Mutating a minibinder against a Halobacteriales thioredoxin-like fold protein

The target, a thioredoxin-like fold domain-containing protein from Halobacteriales: MKSVSAATFGLGVVGTANATPSVGGVPVPDDTDDLTYATMGTDADNQTATVFGNFKCPYTQNFVNNNLKDVIDEYVTTGQLNVEFRALAYQPPGTTSHGSSTYYISSSDPRISEVALSAWNERPAEYWDFFEMMFQELVSGTVTYGEMRNHLESAGVGDRSEIIGDAKGGDYDSAVERTADVAGTVDVSFTPTFELDGDTTAPHHDTDSLLDWIDSRLTGSSSSDTSSSSTKERTITIDGTGTERWSEYELTVDGTIDKSTAMDASKDWSDKLSGTTVNGKVGPWRDSYTITGEITHFSIDDGAVVYRDGERVEPHRLG

The starting binder, 63 residues long: MSAQELFREVLRRYGLDPDNYSLDYDDDDPDFSVDPNVIPSEEAERRMFEAFRLFQELLAERR

The predicted pose of the binder on its target:
């Protein structure tokens, strides 16, 4: 249920019922000794979701400043869910077929992540104030230990010399590196990603959808999702994520065809939709279409994989 | 072509509107920012990360 906020200090807050709690004010479990990664929650034994994010990521920033506050209000402060934050400093294995980079965004990412973990482990009660501040205005360019110390100071985090010294000393190198490997095991390819019970979703687009998604995965709150669409629509997805080259395709139906994000699909600016025919290109991403009727023609270059309603199909079987 | 122009061209190749992004270029460690009023789809965000990785590779090859 919605939490009743006491966000104003004093007794004059009558009538303010929907104030979203700040990220800095979240509960921290009493015993954090075994919690390597920053965790908010009322009890270490609560079910835990993981947010894979990055301290330079503007999409993670959007999540933290908006959708996360509703997750906190609905699930964290009520003891239904813990949220663990893991910063991706390195690219997860298998996330792209073009180019290579060991860093997720920036060569400063490991340093930022190492200092953040050091702050969490040394000062868990103060960590979330630092976390909130870091996402108010994202750091930019090369980030030094001196800048990180200044951020810790501005957020009121104590023991800064020890925090920085431990980070410099490599105490958190393995924990930072391990996050990319763990993200790879759940097929995380971008940030932010919200993981719960082995499933993932993009958490920063629609809060109601996120809360519904969480509800269906809470222990003892299982939702049997047997509902199918009431329309005879099918989704055709052309997946180029396994190739370093463009695949051109042509899809024609005898019903309707619309480019859509119904399956969280991209808007491909190279597509040409004319009547009931689309001539498109897919790079290292996915294109998706909602169709009705029958596929009367389909052709595609080698390289891309085709799905119908989430099931891989051979291209020649479509049309 | 400047780093800024290369960045915009790579974004266009990935079907992204370059006007929604800014390149924060600090010598050897570029990063990017996004117009805070733009909430793209999950796929566009994935494309953005792929585009940025290609941009970094192309930029490194020109040095």
């Amino acid at each position: 249920m919605k939490s009743v906020s006491a966000a104003t200090f004093g007794l004059g807050v009558v009538g303010t019922a929907n104030a979203t709690p700040s990220v800095g004010g979240v509960p921290v479990p009493d015993d954090t000794d075994d919690l390597t990664y920053a965790t908010m929650g009322t009890d270490a034994d609560n079910q835990t979701a993981t947010v894979f994010g990055n301290f330079k990521c503007p999409y993670t920033q959007n999540f933290v400043n908006n959708n996360l506050k509703d997750v906190i209000d609905e699930y964290v402060t009520t003891g239904q869910l813990n949220v663990e934050f893991r910063a991706l400093a390195y690219q997860p294995p298998g996330t792209t077929s073009h180019g290579s980079s060991t860093y997720y965004i920036s060569s400063s990412d490991p340093r930022i992540s190492e200092v953040a973990l050091s702050a969490w482990n040394e000062r868990p009660a103060e960590y979330w104030d630092f976390f909130e501040m870091m996402f108010q205005e994202l750091v930019s360019g090369t980030v030094t230990y001196g800048e990180m110390r200044n951020h810790l100071e501005s957020a009121g985090v104590g023991d800064r010399s020890e925090i920085i010294g431990d980070a410099k000393g490599g105490d958190y190198d393995s924990a930072v590196e391990r996050t990319a490997d763990v993200a790879g095991t759940v097929d995380v390819s971008f940030t932010p990603t919200f993981e719960l019970d082995g499933d993932t979703t993009a958490p920063h687009h629609d809060t109601d959808s996120l809360l519904d998604w969480i509800d269906s995965r809470l222990t003892g709150s299982s939702s049997s999702d047997t509902s199918s669409s009431s329309t005879k629509e099918r989704t055709i997805t052309i997946d180029g994520t396994g190739t370093e080259r463009w695949s051109e395709y042509e899809l024609t139906v005898d019903g309707t065809i619309d480019k859509s994000t119904a399956m969280d699909a991209s808007k491909d600016w190279s597509d040409k939709l004319s009547g009931t025919t689309v001539n498109g290109k897919v790079g290292p991403w996915r294109d998706s279409y909602t169709i009705t009727g029958e596929i009367t023609h389909f052709s595609i270059d080698d390289g891309a994989v085709v799905y119908r309603d989430g099931e891989r199909v051979e291209p020649h079987r479509l049309g | 072509m400047s780093a800024q122009e290369l960045f915009r061209e790579v974004l266009r190749r990935y079907g992204l509107d370059p006007d929604n992004y800014s390149l924060d270029y600090d010598d050897d460690d570029p990063d990017f920012s996004v117009d805070p009023n733009v909430i793209p789809s999950e796929e566009a965000e994935r494309r953005m990360f792929e585009a940025f990785r290609l941009f970094q590779e192309l930029l490194a090859e020109r040095r």

The target's site consists mostly of loops. Pro58, Tyr59, Tyr104, Ile105 and Phe190 offer nonpolar surface, while His98, Ser106, Ser107, Ser140, Thr142, His204 and His205 offer hydrogen bonds. All structures and binding effects described here are predicted by computation, and none is measured.

1. Does E43D disrupt the binder's association with the target? No, predicted association is greatly promoted. In the binder's second helix, Glu43 grazes target Trp285, whereas the shorter Asp43 has no stable contact. Elsewhere, binder Asp29 and Asp31 come to rest against target Thr142 and Ser140, respectively, so the benefit may be indirect. This mutant becomes the working design.

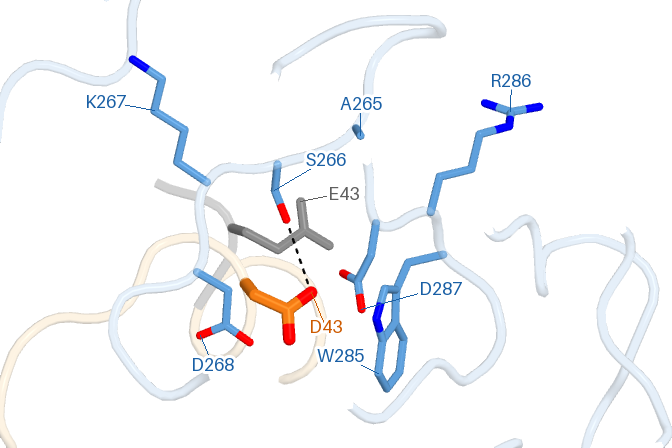
E43D near target Asp268 and Trp285, with the old side chain gray, the new one orange and target residues blue. Here and below, any dashes link polar atoms that lie close in one sampled model; the description keeps to bonds found in a majority of the models.

2. How does binding shift, if at all, with P40V and E45F together? It is predicted to shift sharply downward. In the working design, loop residue Pro40 lies against target His205, while helical Glu45 touches target Tyr59 and Phe190 and hydrogen-bonds to His204. The mutant cannot be placed reliably on the target. Phenylalanine's bulk and inability to keep that bond may be responsible, but the two mutations are not tested separately. Both are dropped.

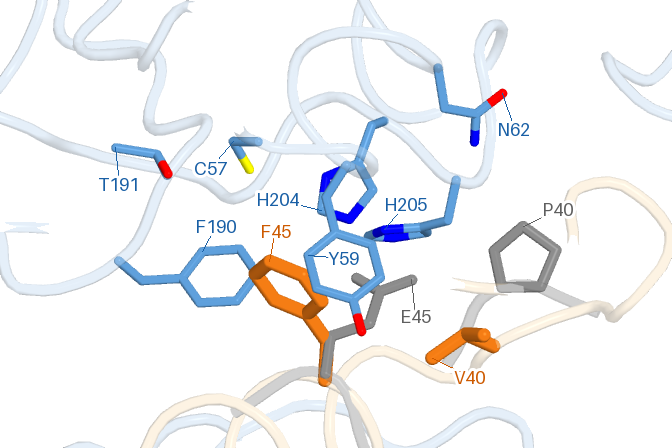
E45F and P40V laid onto the earlier pose, with target Tyr59, Phe190, His204 and His205.

3. Does the pair F32V and D43V leave binding unchanged? No, predicted binding goes far down, and no dependable bound arrangement emerges. Phe32, on the binder's second strand, covers target Pro58 and Tyr59 in the working design, while Asp43 has no lasting partner. Losing the ring is a plausible cause, though position 43 has already mattered without a firm contact. Neither mutation is kept.

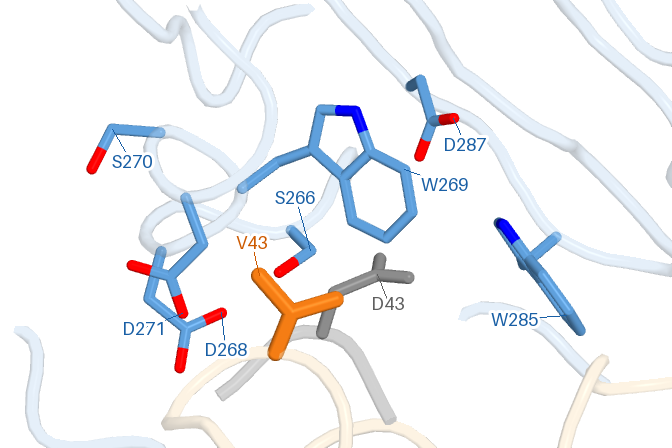
D43V with target Asp268, Trp285 and Asp287.

4. Does D31S disrupt association? No, modelled association is promoted. Binder Asp31 forms a salt bridge with target Lys56, touches Ser140 and hydrogen-bonds to the Gly141 backbone. Ser31 only brushes target Lys56 and Ile105, but binder Asp27 gains a hydrogen bond to the target's Thr142 backbone. A smaller, neutral residue may let the neighboring acidic loop settle better. D31S joins the working design.

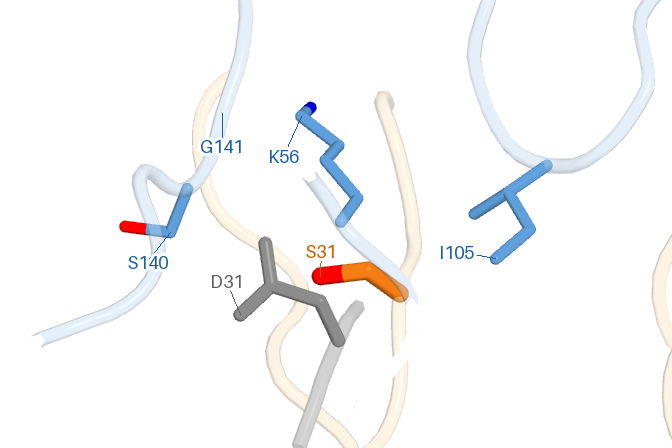
D31S with target Lys56, Ile105, Ser140 and Gly141.

5. Which way, if either, does binding shift with S41T? It shows no appreciable shift in the prediction. The binder's loop serine skims target His205 and Asp268, and threonine skims only His205. The added methyl group seems to find little to bury, and Ser41 stays.

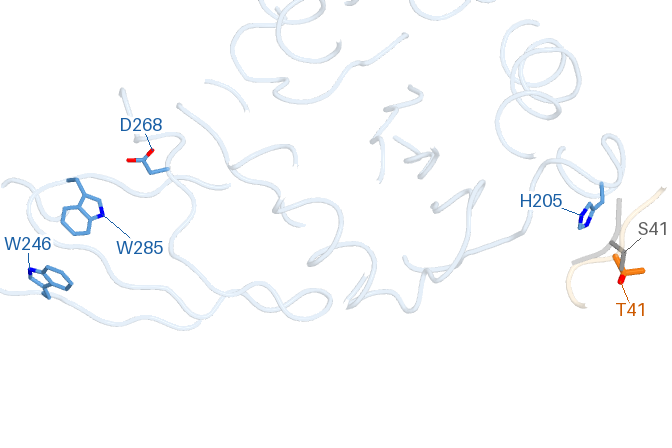
S41T with target His205 and Asp268.

6. Does F32I leave binding unchanged? No, computed binding goes down. Binder Phe32 sits on target Pro58 and Tyr59, but isoleucine scarcely reaches Lys56 and Pro58. Binder Asp27 and Gln56 also lose hydrogen bonds to the target backbone, although Asp29 and Pro30 gain contacts. As the earlier valine mutant also suggests, a branched aliphatic side chain seems a poor substitute for a flat ring here. Phe32 stays.

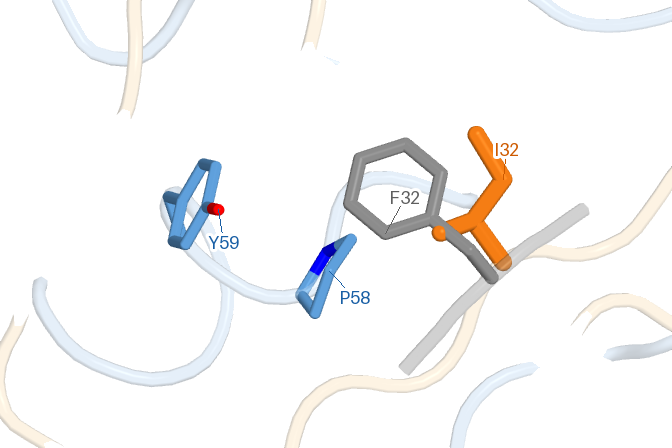
F32I with target Pro58 and Tyr59.

7. Do S33G and I39K together disrupt association? No, association is predicted to improve. Binder position 33 lightly touches target Pro58 as either serine or glycine, and loop position 39 has no persistent target contact before or after. The contacts do not explain the gain, and neither mutation can be credited alone. Both enter the working design.

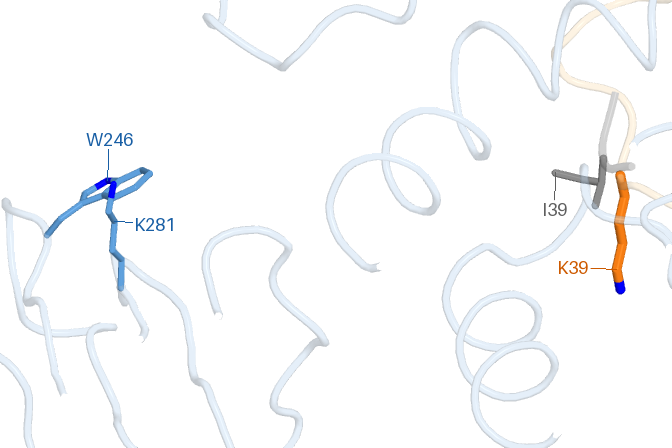
I39K with target Trp246 and Lys281.

8. Can you tell how binding shifts, if at all, with N20E and F52Y? Predicted binding stays about level. Binder position 20 has no steady partner either way. Tyr52 keeps phenylalanine's packing against target Ile105 and adds a hydrogen bond to its backbone, and binder Gln56 gains one to the target's Tyr103 backbone. Perhaps offsetting this, binder Pro40 and Glu45 lose packing against target His205, as does Phe49 against Ile105. Neither mutation is kept.

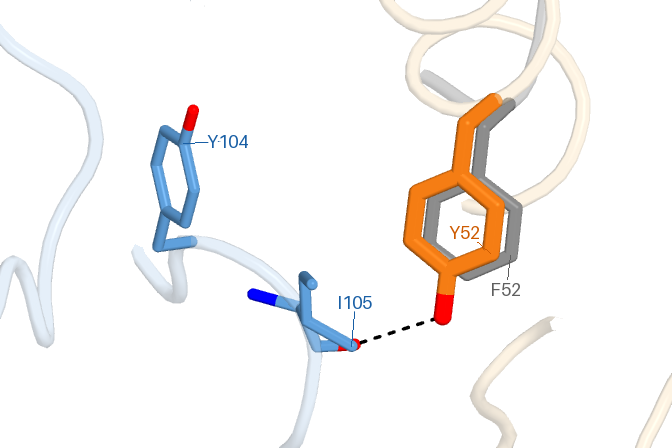
F52Y with target Tyr104 and Ile105.

9. Does F52Y alone leave binding unchanged? Yes, it is essentially unchanged in the model. The tyrosine again bonds to the target's Ile105 backbone, but binder Gln56 trades its own bond there for one to target Gln91. Some packing is gained elsewhere, while binder Tyr14 loses its bond to target His98. Hydrogen bonds appear merely redistributed, and Phe52 stays.

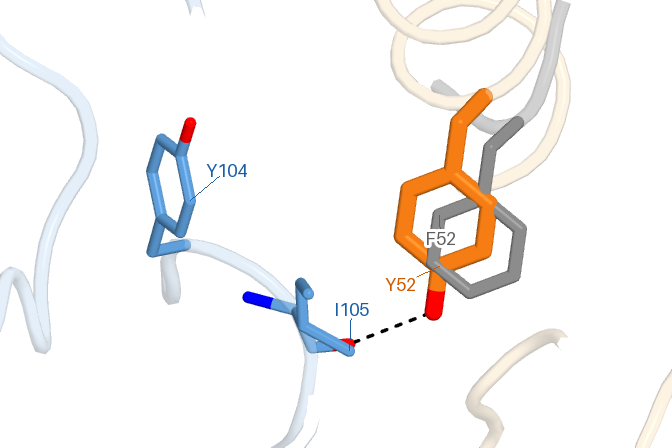
F52Y alone, beside target Tyr104 and Ile105.

10. Does R53A disrupt association? No, predicted association is largely unaffected. Arg53, on the binder's second helix, lies along target Gln91 and Thr96 and hydrogen-bonds to the Tyr104 backbone, whereas alanine just grazes Thr96 and His98. The binder repositions, bringing its Arg46 against target Ser189 and its Glu57 against target Ser100, which may compensate. The working design keeps Arg53.

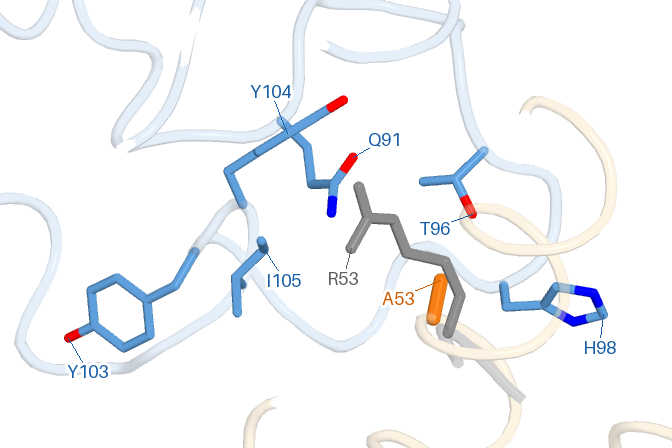
R53A with target Gln91, Thr96, His98 and Tyr104.

11. How does binding shift, if at all, with P40H? Computed binding hardly shifts. Histidine makes only glancing contact with target His205, where proline rests against it, and binder Glu45 also loses its packing there. That packing seems dispensable, but the mutation offers no advantage and is dropped.

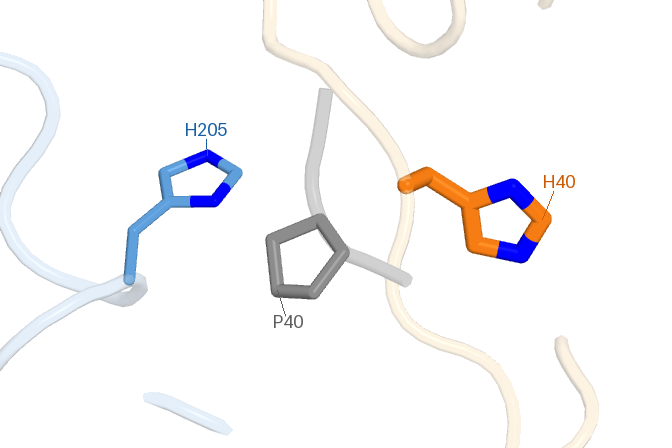
P40H with target His205.

12. Does P40N leave binding unchanged? Yes, expected binding is about the same. Proline's packing against target His205 gives way to a hydrogen bond from the Asn40 backbone, and binder Glu45 again loses packing with that histidine. The loop apparently has several comparable ways to meet it. Pro40 stays.

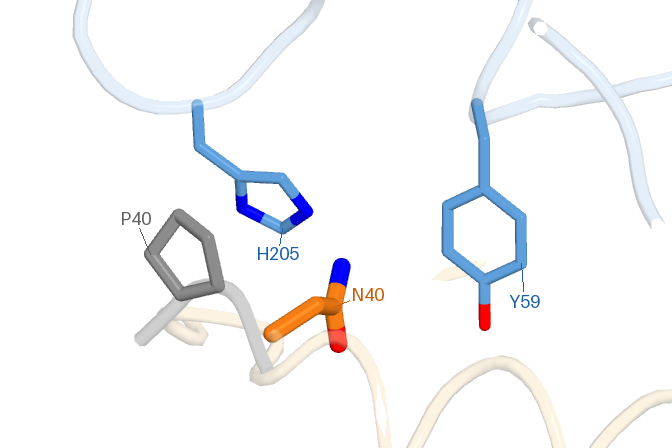
P40N with target Tyr59 and His205.

13. Does D24R disrupt association? No, modelled association is practically unaffected. Asp24, on the binder's first strand, hydrogen-bonds to target Ser140, and arginine leans on that serine instead. A neutral partner may explain why reversing the charge matters so little. Asp24 is retained.

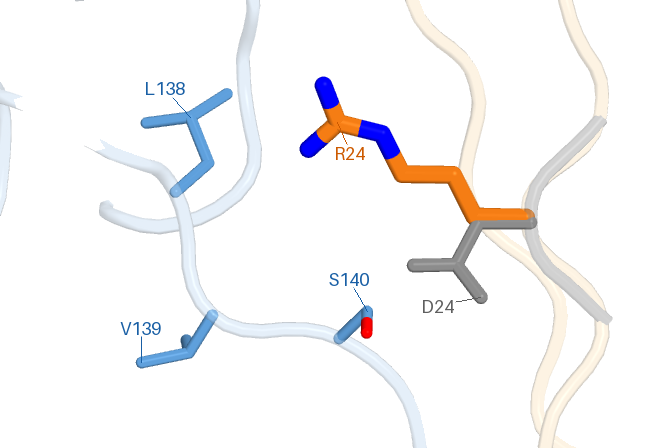
D24R with target Leu138, Val139 and Ser140, the old binder laid onto the new pose.

14. What shift in binding, if any, comes with S41N? None of note is predicted. Asparagine, like serine, only brushes target His205, although binder Glu42 gains packing there. As with threonine, the position appears peripheral, and Ser41 stays.

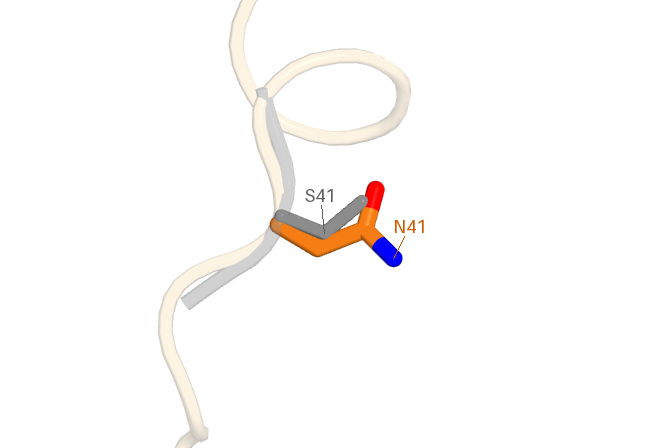
S41N with the old binder laid onto the new pose and no target residue near enough to draw.

The best design carries D31S, S33G, I39K and E43D, and is predicted to bind far better than the start, with a confidently modelled interface: MSAQELFREVLRRYGLDPDNYSLDYDDDDPSFGVDPNVKPSEDAERRMFEAFRLFQELLAERR

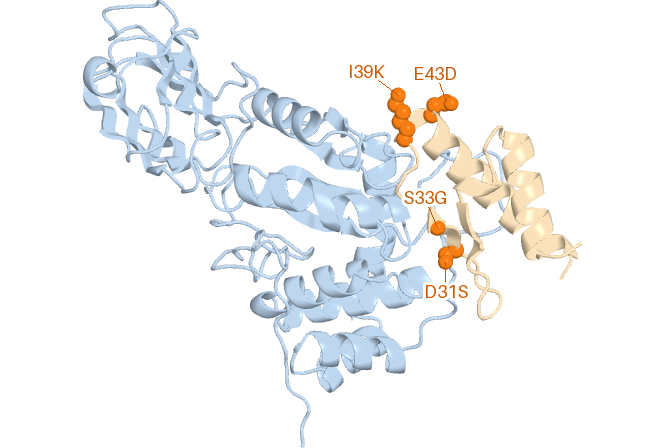
The final complex, with the target pale blue, the binder pale orange and side chains that differ from the start as orange spheres.

The predictions favor a nonpolar center with hydrogen bonds around it. Binder Phe32 and Val34 cover target Pro58 and Tyr59, binder Phe49 meets target Tyr59, Tyr104, Ile105 and Phe190, and either phenylalanine or tyrosine at binder position 52 covers Ile105. Around them, binder Asp29 bonds to target Ser106 and Ser107, binder Asp24, Asp26 and Asp27 engage the target loop bearing Ser140 and Thr142, and binder Glu45 bonds to target His204 and His205. Several of these, including Asp29, Val34 and Phe49, are never mutated, so their importance is inferred from contacts alone.

The predictions also favor serine at binder position 31, aspartate at 43, and Gly33 paired with Lys39, although none grips the target directly. They disfavor replacing the Phe32 ring with a branched aliphatic residue and, less certainly because the evidence comes from double mutants, placing hydrophobic residues at 43 or 45. The single mutations tried at 24, 40, 41, 52 and 53 bring no predicted gain, even when they add a hydrogen bond.